The target was the STAS domain protein from Piscirickettsia salmonis.

Target sequence: MVMQQQCFDQAEHQAELAKSESTTGFALKGEISFKTVNGLWQQSLVLFADMSGEAGDDLQVDLAQVTLLDSAGLGLLVAWKKWAQARQLVVCYRAAPTSVKTLAVVNRVSLILAL

Starting minibinder sequence: SEEQEDALVDELLEGYSDEKKEKVYEIAKASSKFLLKVIDEVYEVTKKGEAKLKNGGSKAEGEQIPADFMKKMGEIYTNLDANLLKIKKVLEAN

Predicted structure:
């Protein structure tokens, strides 16, 4: 069983966290919502664990392919920031769609997320 | 800082009355306080999940997001969605 992507394509429909071609880069894709954050968190426990002993710098998460992000999705982004902070890592979000930036502003977490 | 966050909200609300802006500021403050409080609680869930990985019960298939994580994400979803609706009503009111 391929642990990194298997169950999430089947159950959580149209959401994916994927390792990009850079050593510390990831892409978040699709519908990031209450329905999908559980699967995405599980993927991140595996994918981000590989990074925790490496360069010790930044985890880059590209948001350009996010098609929808709701309040639970916003919670996921903040939770990843907290996870990284505890490990002296920095999660950097890139290319957030305007809708994601707006949601962060109205919930007063834009500076925490650095969008 | 709170001033920096308020400035971003003010910029987003350019064109709305000061009365509407003040109402949105208060709702937004409540949302962020609730979100950050819940995320601090999720932090403890994260630590527990890492401990399970370290103890050799660590097959990724066997590692489930704890029931507490799901409960906390549900709280965020419900509370912030309700506050977004309040903001929408404030901005649409006349």
């Amino acid at each position: 069983m391929v642990m990194q992507q298997q169950c999430f394509d089947q159950a959580e429909h149209q959401a994916e966290l994927a390792k990009s071609e850079s050593t510390t880069g990831f892409a978040l894709k699709g519908e990031i919502s209450f329905k999908t954050v559980n699967g995405l968190w599980q993927q991140s426990l595996v994918l981000f664990a590989d990074m925790s002993g490496e360069a010790g710098d930044d985890l880059q998460v590209d948001l350009a392919q996010v098609t929808l992000l709701d309040s639970a999705g916003l919670g996921l982004l903040v939770a990843w920031k907290k996870w990284a902070q505890a490990r002296q890592l920095v999660v950097c979000y890139r290319a957030a769609p305007t809708s994601v930036k707006t949601l962060a502003v109205v919930n007063r977490v834009s500076l925490i997320l650095a969008l | 800082s709170e001033e920096q966050e308020d400035a971003l909200v003010d910029e987003l609300l350019e064109g709305y009355s000061d009365e509407k802006k003040e109402k949105v500021y208060e709702i937004a403050k409540a949302s962020s306080k609730f979100l950050l409080k819940v995320i601090d609680e999720v932090y403890e869930v994260t630590k527990k999940g890492e401990a399970k990985l370290k103890n050799g019960g660590s097959k990724a298939e066997g590692e489930q997001i704890p029931a507490d994580f799901m409960k906390k994400m549900g709280e965020i979803y419900t509370n912030l969605d309700a506050n977004l609706l309040k903001i929408k009503k404030v901005l649409e009111a006349n």

All structures and effects on binding described here came from computational prediction, not from laboratory measurement.

Step 1 introduced E5W into the starting design, which served as the first reference, and the predicted hold on the target was far looser. In helix 1 of the binder, E5 had rested against target R108 and L111 and hydrogen-bonded to the L111 backbone. The variant could not be placed reliably on the target, possibly because tryptophan is much bulkier and cannot accept a hydrogen bond as glutamate does.

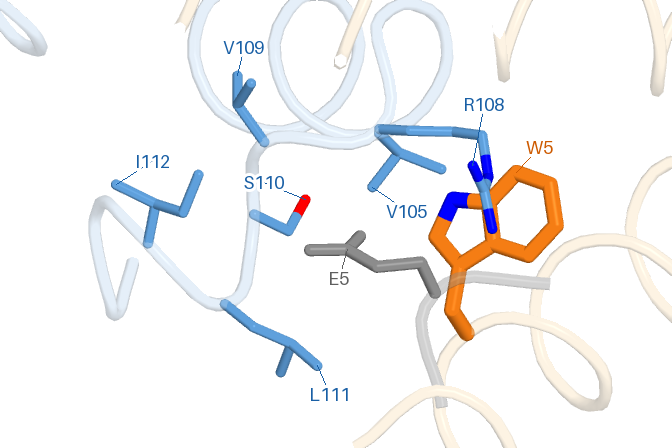
E5W laid onto the earlier pose near target R108, S110 and L111, with the old side chain gray, the new one orange and target residues blue. Dashes in these pictures mark polar contacts in a single prediction; the text follows the consensus of the predictions, so the two can differ.

With L12M/S32N, in step 2, the binder was predicted to bind much less tightly. Binder L12 had touched target T102 and V105, while S32, in helix 2, had lain against target R108. No dependable complex emerged, so the loss could not be assigned to either replacement.

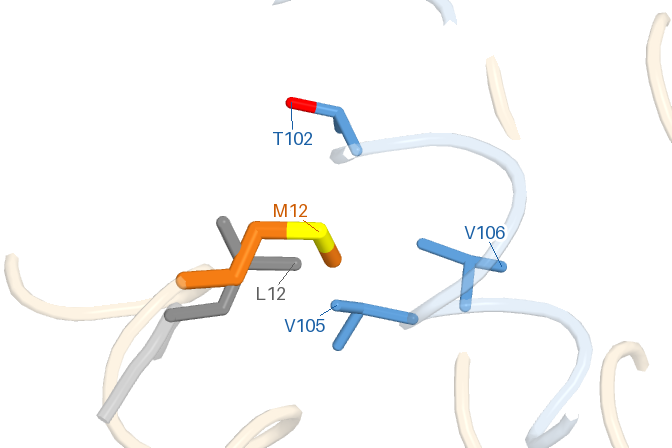
L12M beside target T102, V105 and V106.

Step 3 made S32R alone, which ranked far below the reference in predicted binding. The binding geometry was again uncertain. Arginine would put a long, positive side chain beside target R108, but neutral asparagine had also been part of a poor variant, so limited room was a plausible common explanation.

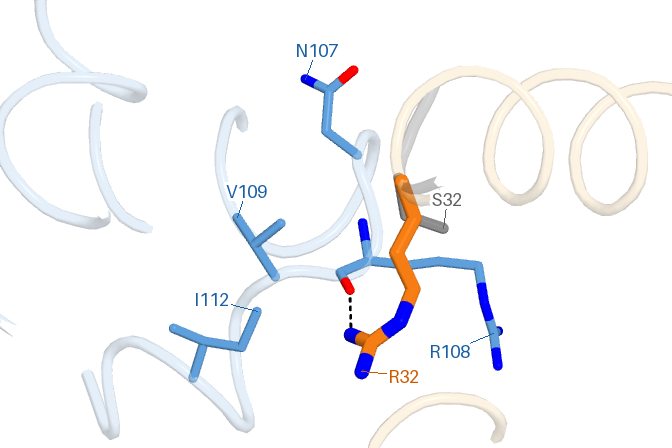
S32R with target N107, R108, V109 and I112.

In step 4, A28Y gave a far looser computed hold than the reference. Binder A28, one helical turn from S32, had also contacted target R108. The tyrosine variant had no trustworthy pose, suggesting that an aromatic ring did not fit where a methyl group had sat.

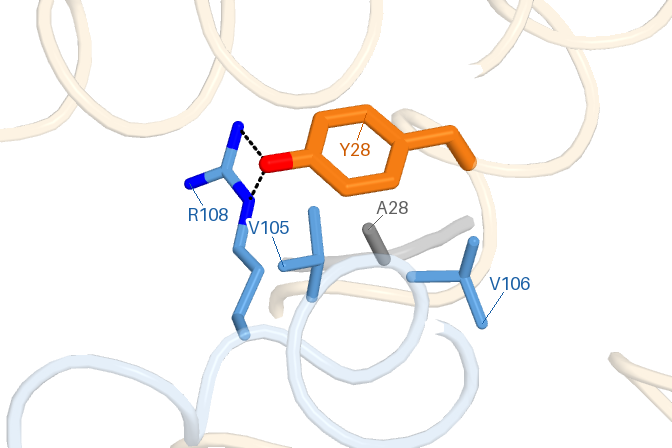
A28Y near target V105, V106 and R108.

With D6E/E63H, in step 5, the binder was expected to bind much less tightly. Binder D6 had formed a salt bridge with target R108, which the longer E6 scarcely contacted, and binder K29 also lost that arginine. In helix 3, H63 met target L45, where E63 had lacked a stable partner. Binder D81 gained a hydrogen bond to target S71 but approached the like-charged target D70. The broken salt bridge was a likely cause, although neither replacement was tested alone.

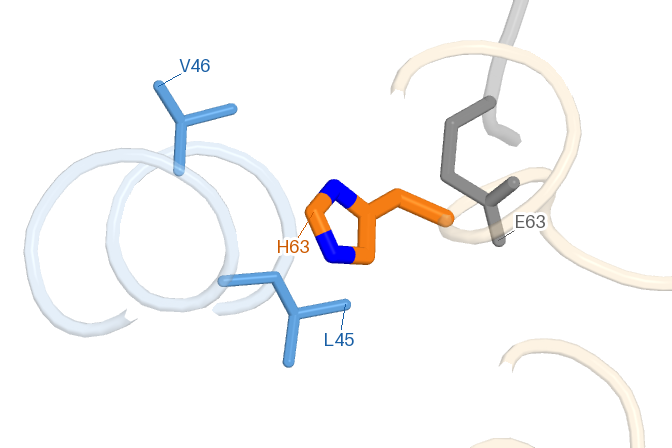
E63H beside target L45 and V46.

Step 6, Q64K, ranked alongside the reference in predicted binding and was not retained. Neither glutamine nor lysine made a lasting target contact from this helix 3 position, which probably explained why the added charge mattered little.

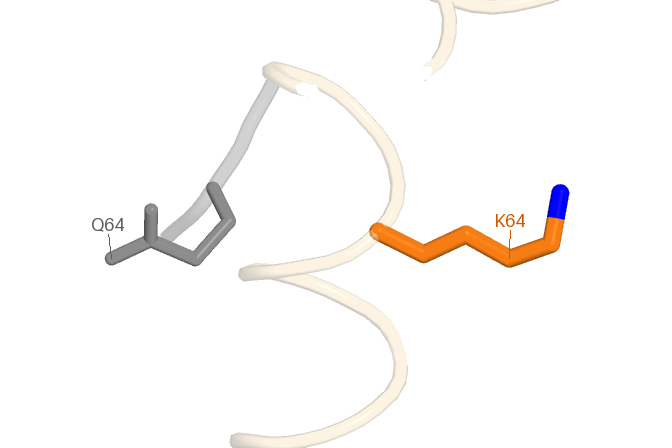
Q64K, with the old binder laid onto the new pose and no target residue near enough to draw.

In step 7, the modelled hold of the Q4L variant was far looser. Both side chains lay against target L111 from helix 1, but the backbone hydrogen bond between binder E2 and target R108 disappeared. Pairing two leucines might have seemed favorable, and this small change in contacts did not fully explain so large a drop.

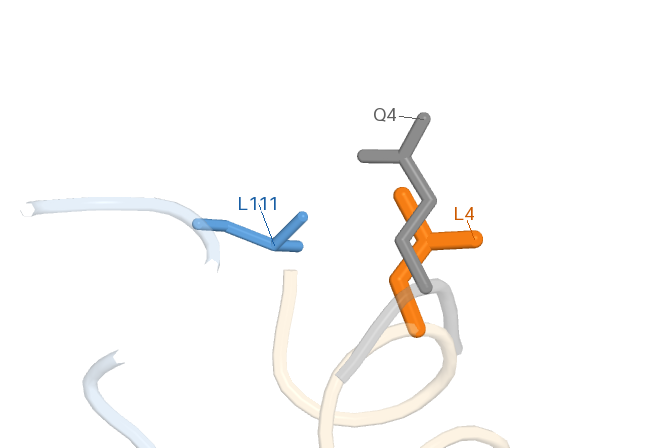
Q4L next to target L111.

With E5V/I65H, in step 8, the binder appeared to bind less tightly in the prediction. V5 still touched target R108 and L111, but its nonpolar side chain could not keep the hydrogen bond to the L111 backbone. In helix 3, I65 had grazed target W41, whereas H65 had no consistent partner. Binder E2 also lost its bond to target R108, and binder L35 its contact with target V109. Together with step 1, this suggested a role for the E5 carboxylate, though I65H may have contributed.

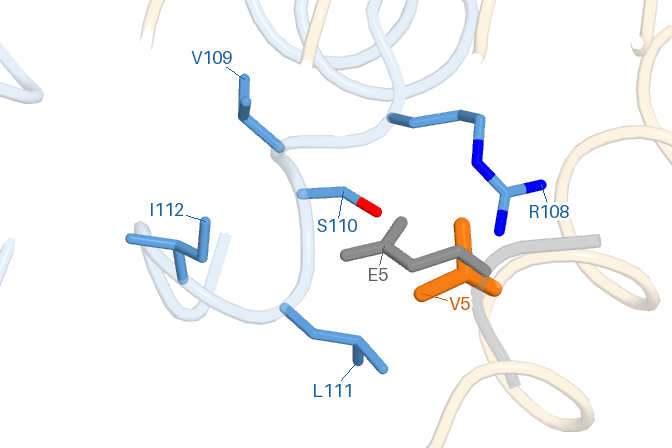
E5V among target R108, V109, S110, L111 and I112.

Step 9, L80R, placed the variant far below the reference as a predicted binder. From helix 3, L80 had packed against target S71 and N107. No reliable arrangement was found with arginine, perhaps because a long, charged side chain was costly to bury there.

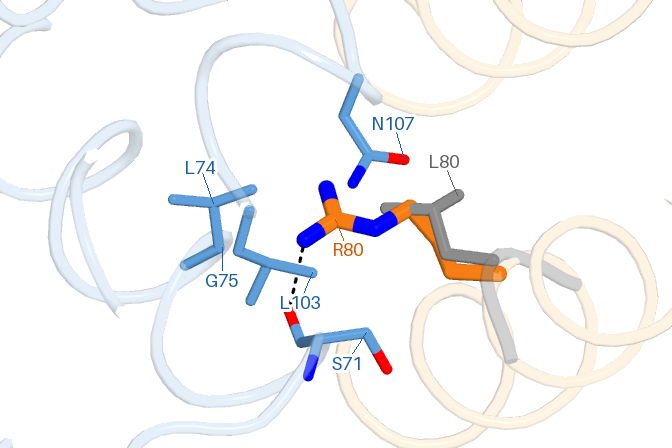
L80R with target S71, L74, G75, L103 and N107.

In step 10, E61A/F69Y loosened the predicted hold. Both sites lay in helix 3, and position 61 had no persistent target contact before or after. F69 had leaned on target W41, and Y69 touched target N38 as well. The added contact brought no benefit, and a cost of burying the hydroxyl could not be separated from an indirect effect of E61A.

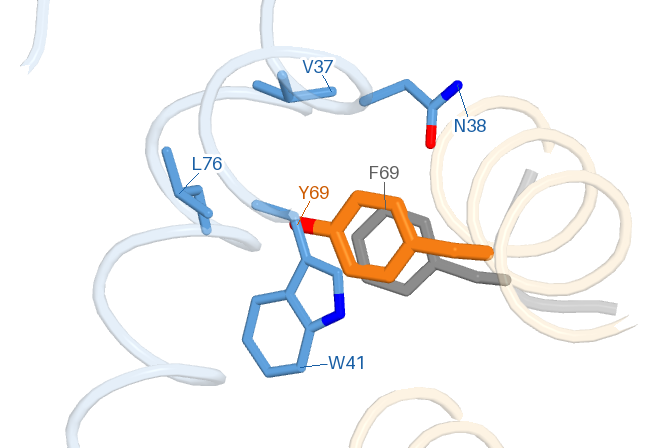
F69Y near target V37, N38, W41 and L76.

With I87L, in step 11, the binder was computed to bind much less tightly. I87, late in helix 3, had only brushed target V106, yet the leucine variant yielded no credible pose. The contacts did not explain such a large response to a change in side-chain branching.

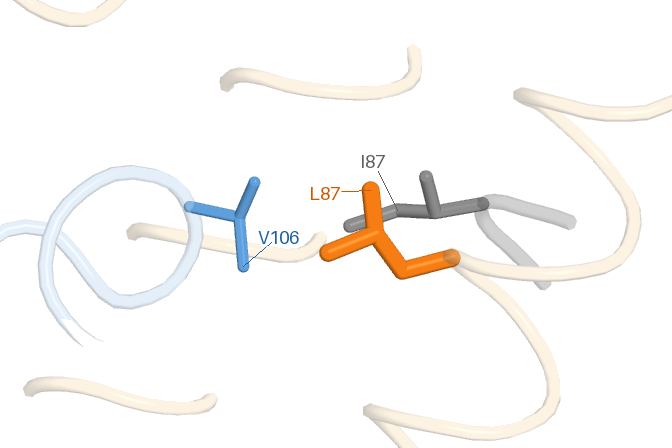
I87L beside target V106.

Step 12 made Y77H, still in the starting design, and the variant ranked above it in predicted binding. In helix 3, Y77 had contacted target F34, D70 and A72, of which H77 kept only F34. Binder D81 gained a hydrogen bond to target S71, while binder L35 lost target V109. The smaller, polar ring may have suited the surroundings of target D70 and S71 better. This variant became the reference.

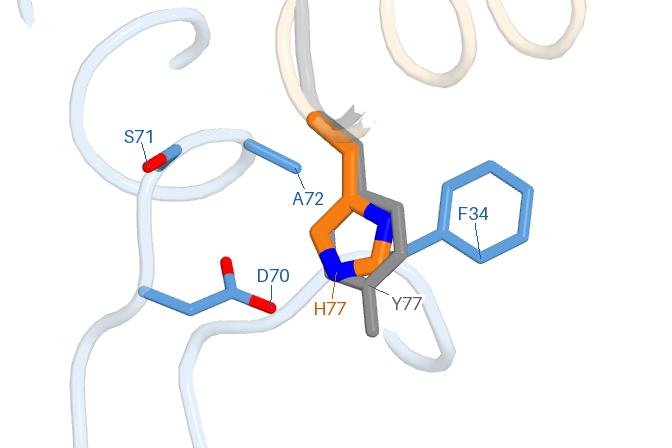
Y77H with target F34, D70, S71 and A72.

In step 13, the expected hold of the S1I/F69I variant was far looser than that of the new reference. The binder's first residue only skimmed target L111 in either form. F69 had been touching target N38 and W41, but I69 kept only W41. Packing was also lost between binder E2, L8 and S31 and target R108, V105 and N107, respectively. Both variants at position 69 were consistent with a preference for a nonpolar aromatic ring, but each carried a second replacement.

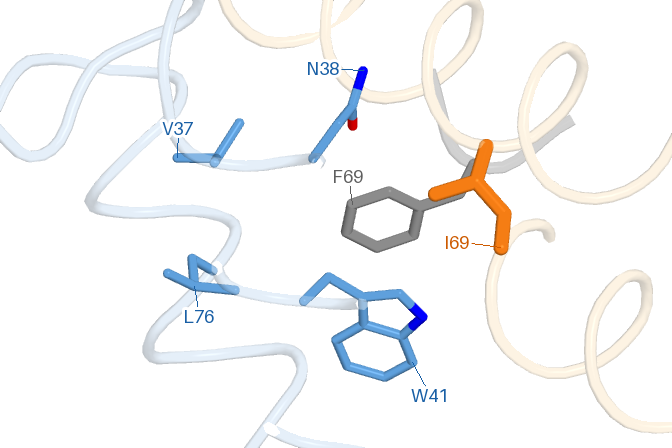
F69I near target V37, N38, W41 and L76.

With T46W/M73I, in step 14, the binder was predicted to bind more tightly. In helix 2, T46 had reached only target W41, whereas W46 nestled among target W41, L45, F48, A79, W80 and W83, a hydrophobic pocket apparently well suited to an indole ring. In helix 3, I73 touched target A72 in place of the V37 and G75 contacts of M73. Binder E50 gained a hydrogen bond to target W83, and binder L53 and M70 reached target V46 and V37, although binder V9 and L35 lost target V105 and L74. Both replacements were carried forward, their separate contributions unresolved by this step.

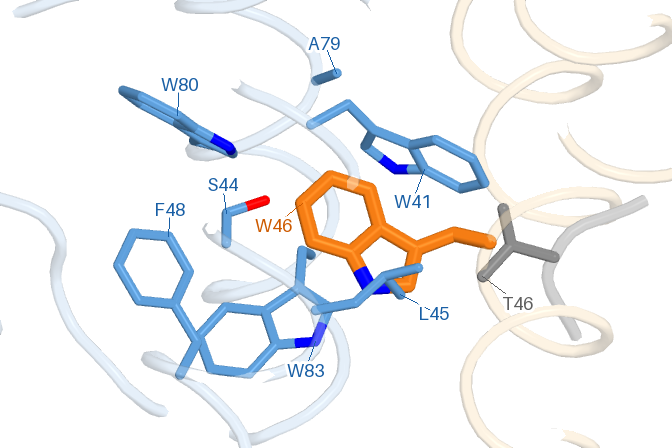
T46W among target W41, L45, F48, A79, W80 and W83.

Step 15, the reversion W46T, ranked below the reference in computed binding. Threonine made no sustained target contact, and the links from binder Y43, E50 and L53 to target A86, W83 and V46, respectively, were lost. Recovered V9 and L35 contacts and a hydrogen bond from Y43 to the backbone of target A79 did not compensate. Because I73 remained, this comparison isolated the benefit of W46, which was kept.

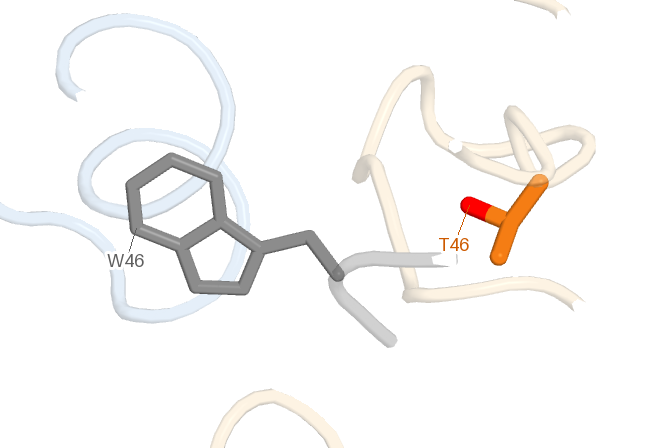
W46T, with the old binder laid onto the new pose and no target residue near enough to draw.

In step 16, L12P/K54R left the predicted hold neither firmer nor looser. P12 kept target V105 but not T102, and binder V9 took over from L8 against V105. Position 54, in helix 2, had no regular partner with either side chain. Proline usually disturbs helices but seemed tolerated here, hinting that S32N had been the more harmful part of step 2, albeit in a different background. The reference was unchanged.

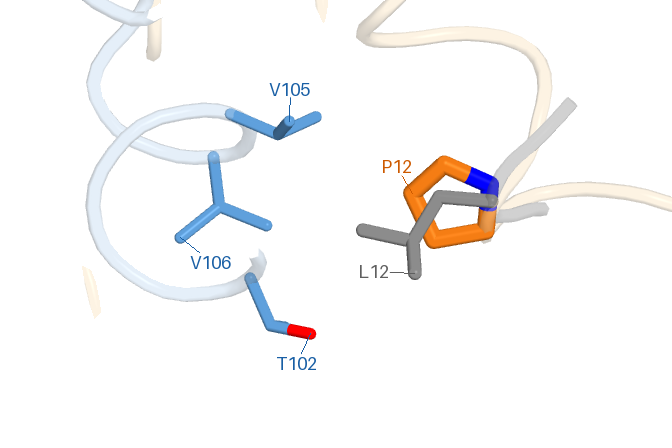
L12P beside target T102, V105 and V106.

With Y43F/E50K, in step 17, the binder was modelled as binding less tightly. In helix 2, Y43 had hydrogen-bonded to target R87, while E50 had formed a salt bridge with R87 and a hydrogen bond with target W83. F43 packed against target W41, A79, K82 and W83 but lacked the bonding hydroxyl, and K50 found no stable partner. Binder W46 also lost target A79 and W80, and binder L53 lost target V46, despite some new packing elsewhere. Losing the polar links to R87 was a plausible cause, though the two replacements were not separated. Neither was kept.

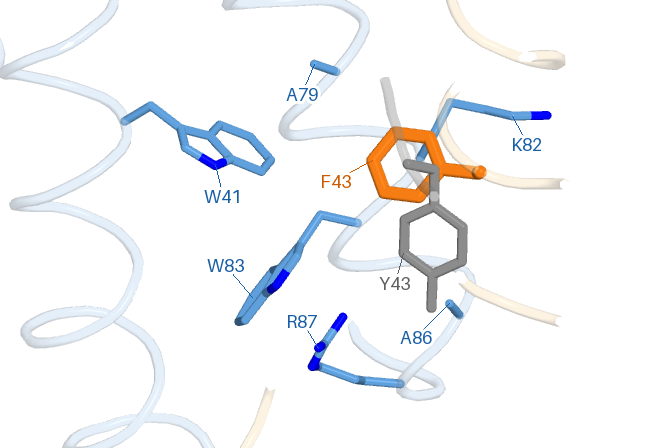
Y43F with target W41, A79, K82, W83, A86 and R87.

Step 18, the reversion I73M, ranked level with the reference in predicted binding. I73 had touched only target A72, whereas M73 also reached target V37, G75 and L76, and binder V9 regained target V105. The broader contact brought no clear advantage, supporting T46W as the source of the gain in step 14. I73 was retained.

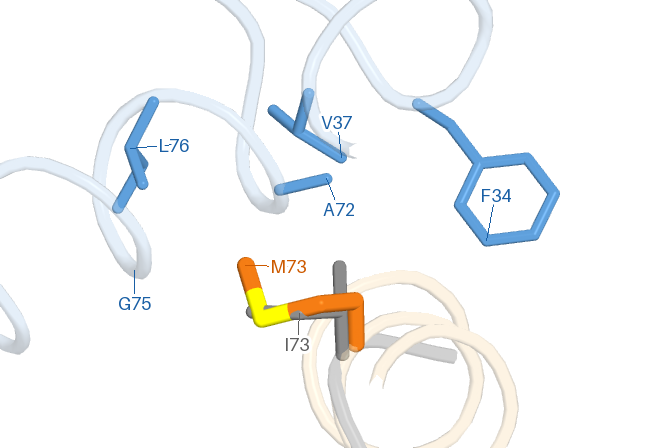
I73M among target F34, V37, A72, G75 and L76.

The best design overall was that of step 14, which carried T46W/M73I/Y77H and ranked far above the start in predicted binding, with a confidently modelled interface.

Final sequence: SEEQEDALVDELLEGYSDEKKEKVYEIAKASSKFLLKVIDEVYEVWKKGEAKLKNGGSKAEGEQIPADFMKKIGEIHTNLDANLLKIKKVLEAN

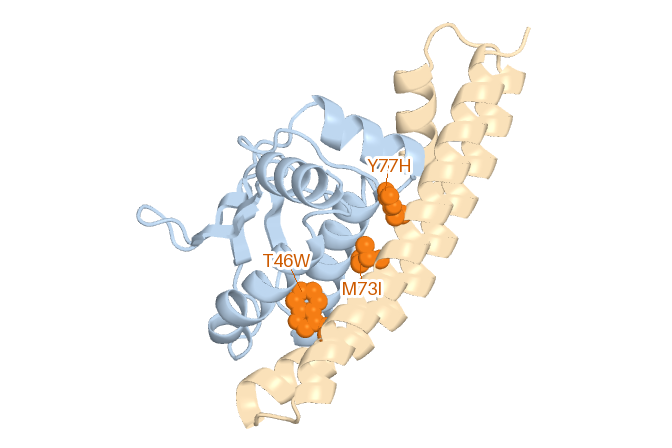
The whole final complex, with the target pale blue, the binder pale orange and the side chains that differ from the start as orange spheres.

Taken together, the predictions favored a large aromatic side chain at binder position 46, where tryptophan filled the pocket lined by target W41, L45, F48, A79, W80 and W83. Along the same helix, nonpolar L35 and I39 covered target V78, while polar groups met the target's basic residues: D40 paired with K82, and Y43 and E50 with R87. In helix 3, the favored choices were phenylalanine at 69 against target W41, leucine at 80 against target S71 and N107, and histidine rather than tyrosine at 77. In the final complex, that histidine touched target F34 and A72 and hydrogen-bonded to target D70. Binder position 73 accepted isoleucine or methionine, and positions 12, 54 and 64 tolerated at least some change.

At the target loop from R108 to I112, the predictions favored acidic residues in helix 1, with E5 bonding to the loop backbone and D6 pairing with R108, together with small side chains at binder positions 28 and 32. They argued against bulk beside target R108, arginine at binder position 80 and removal of the polar partners of target R87. They also favored keeping binder Q4 and I87, where leucine was predicted to weaken binding sharply for reasons the contacts left unclear.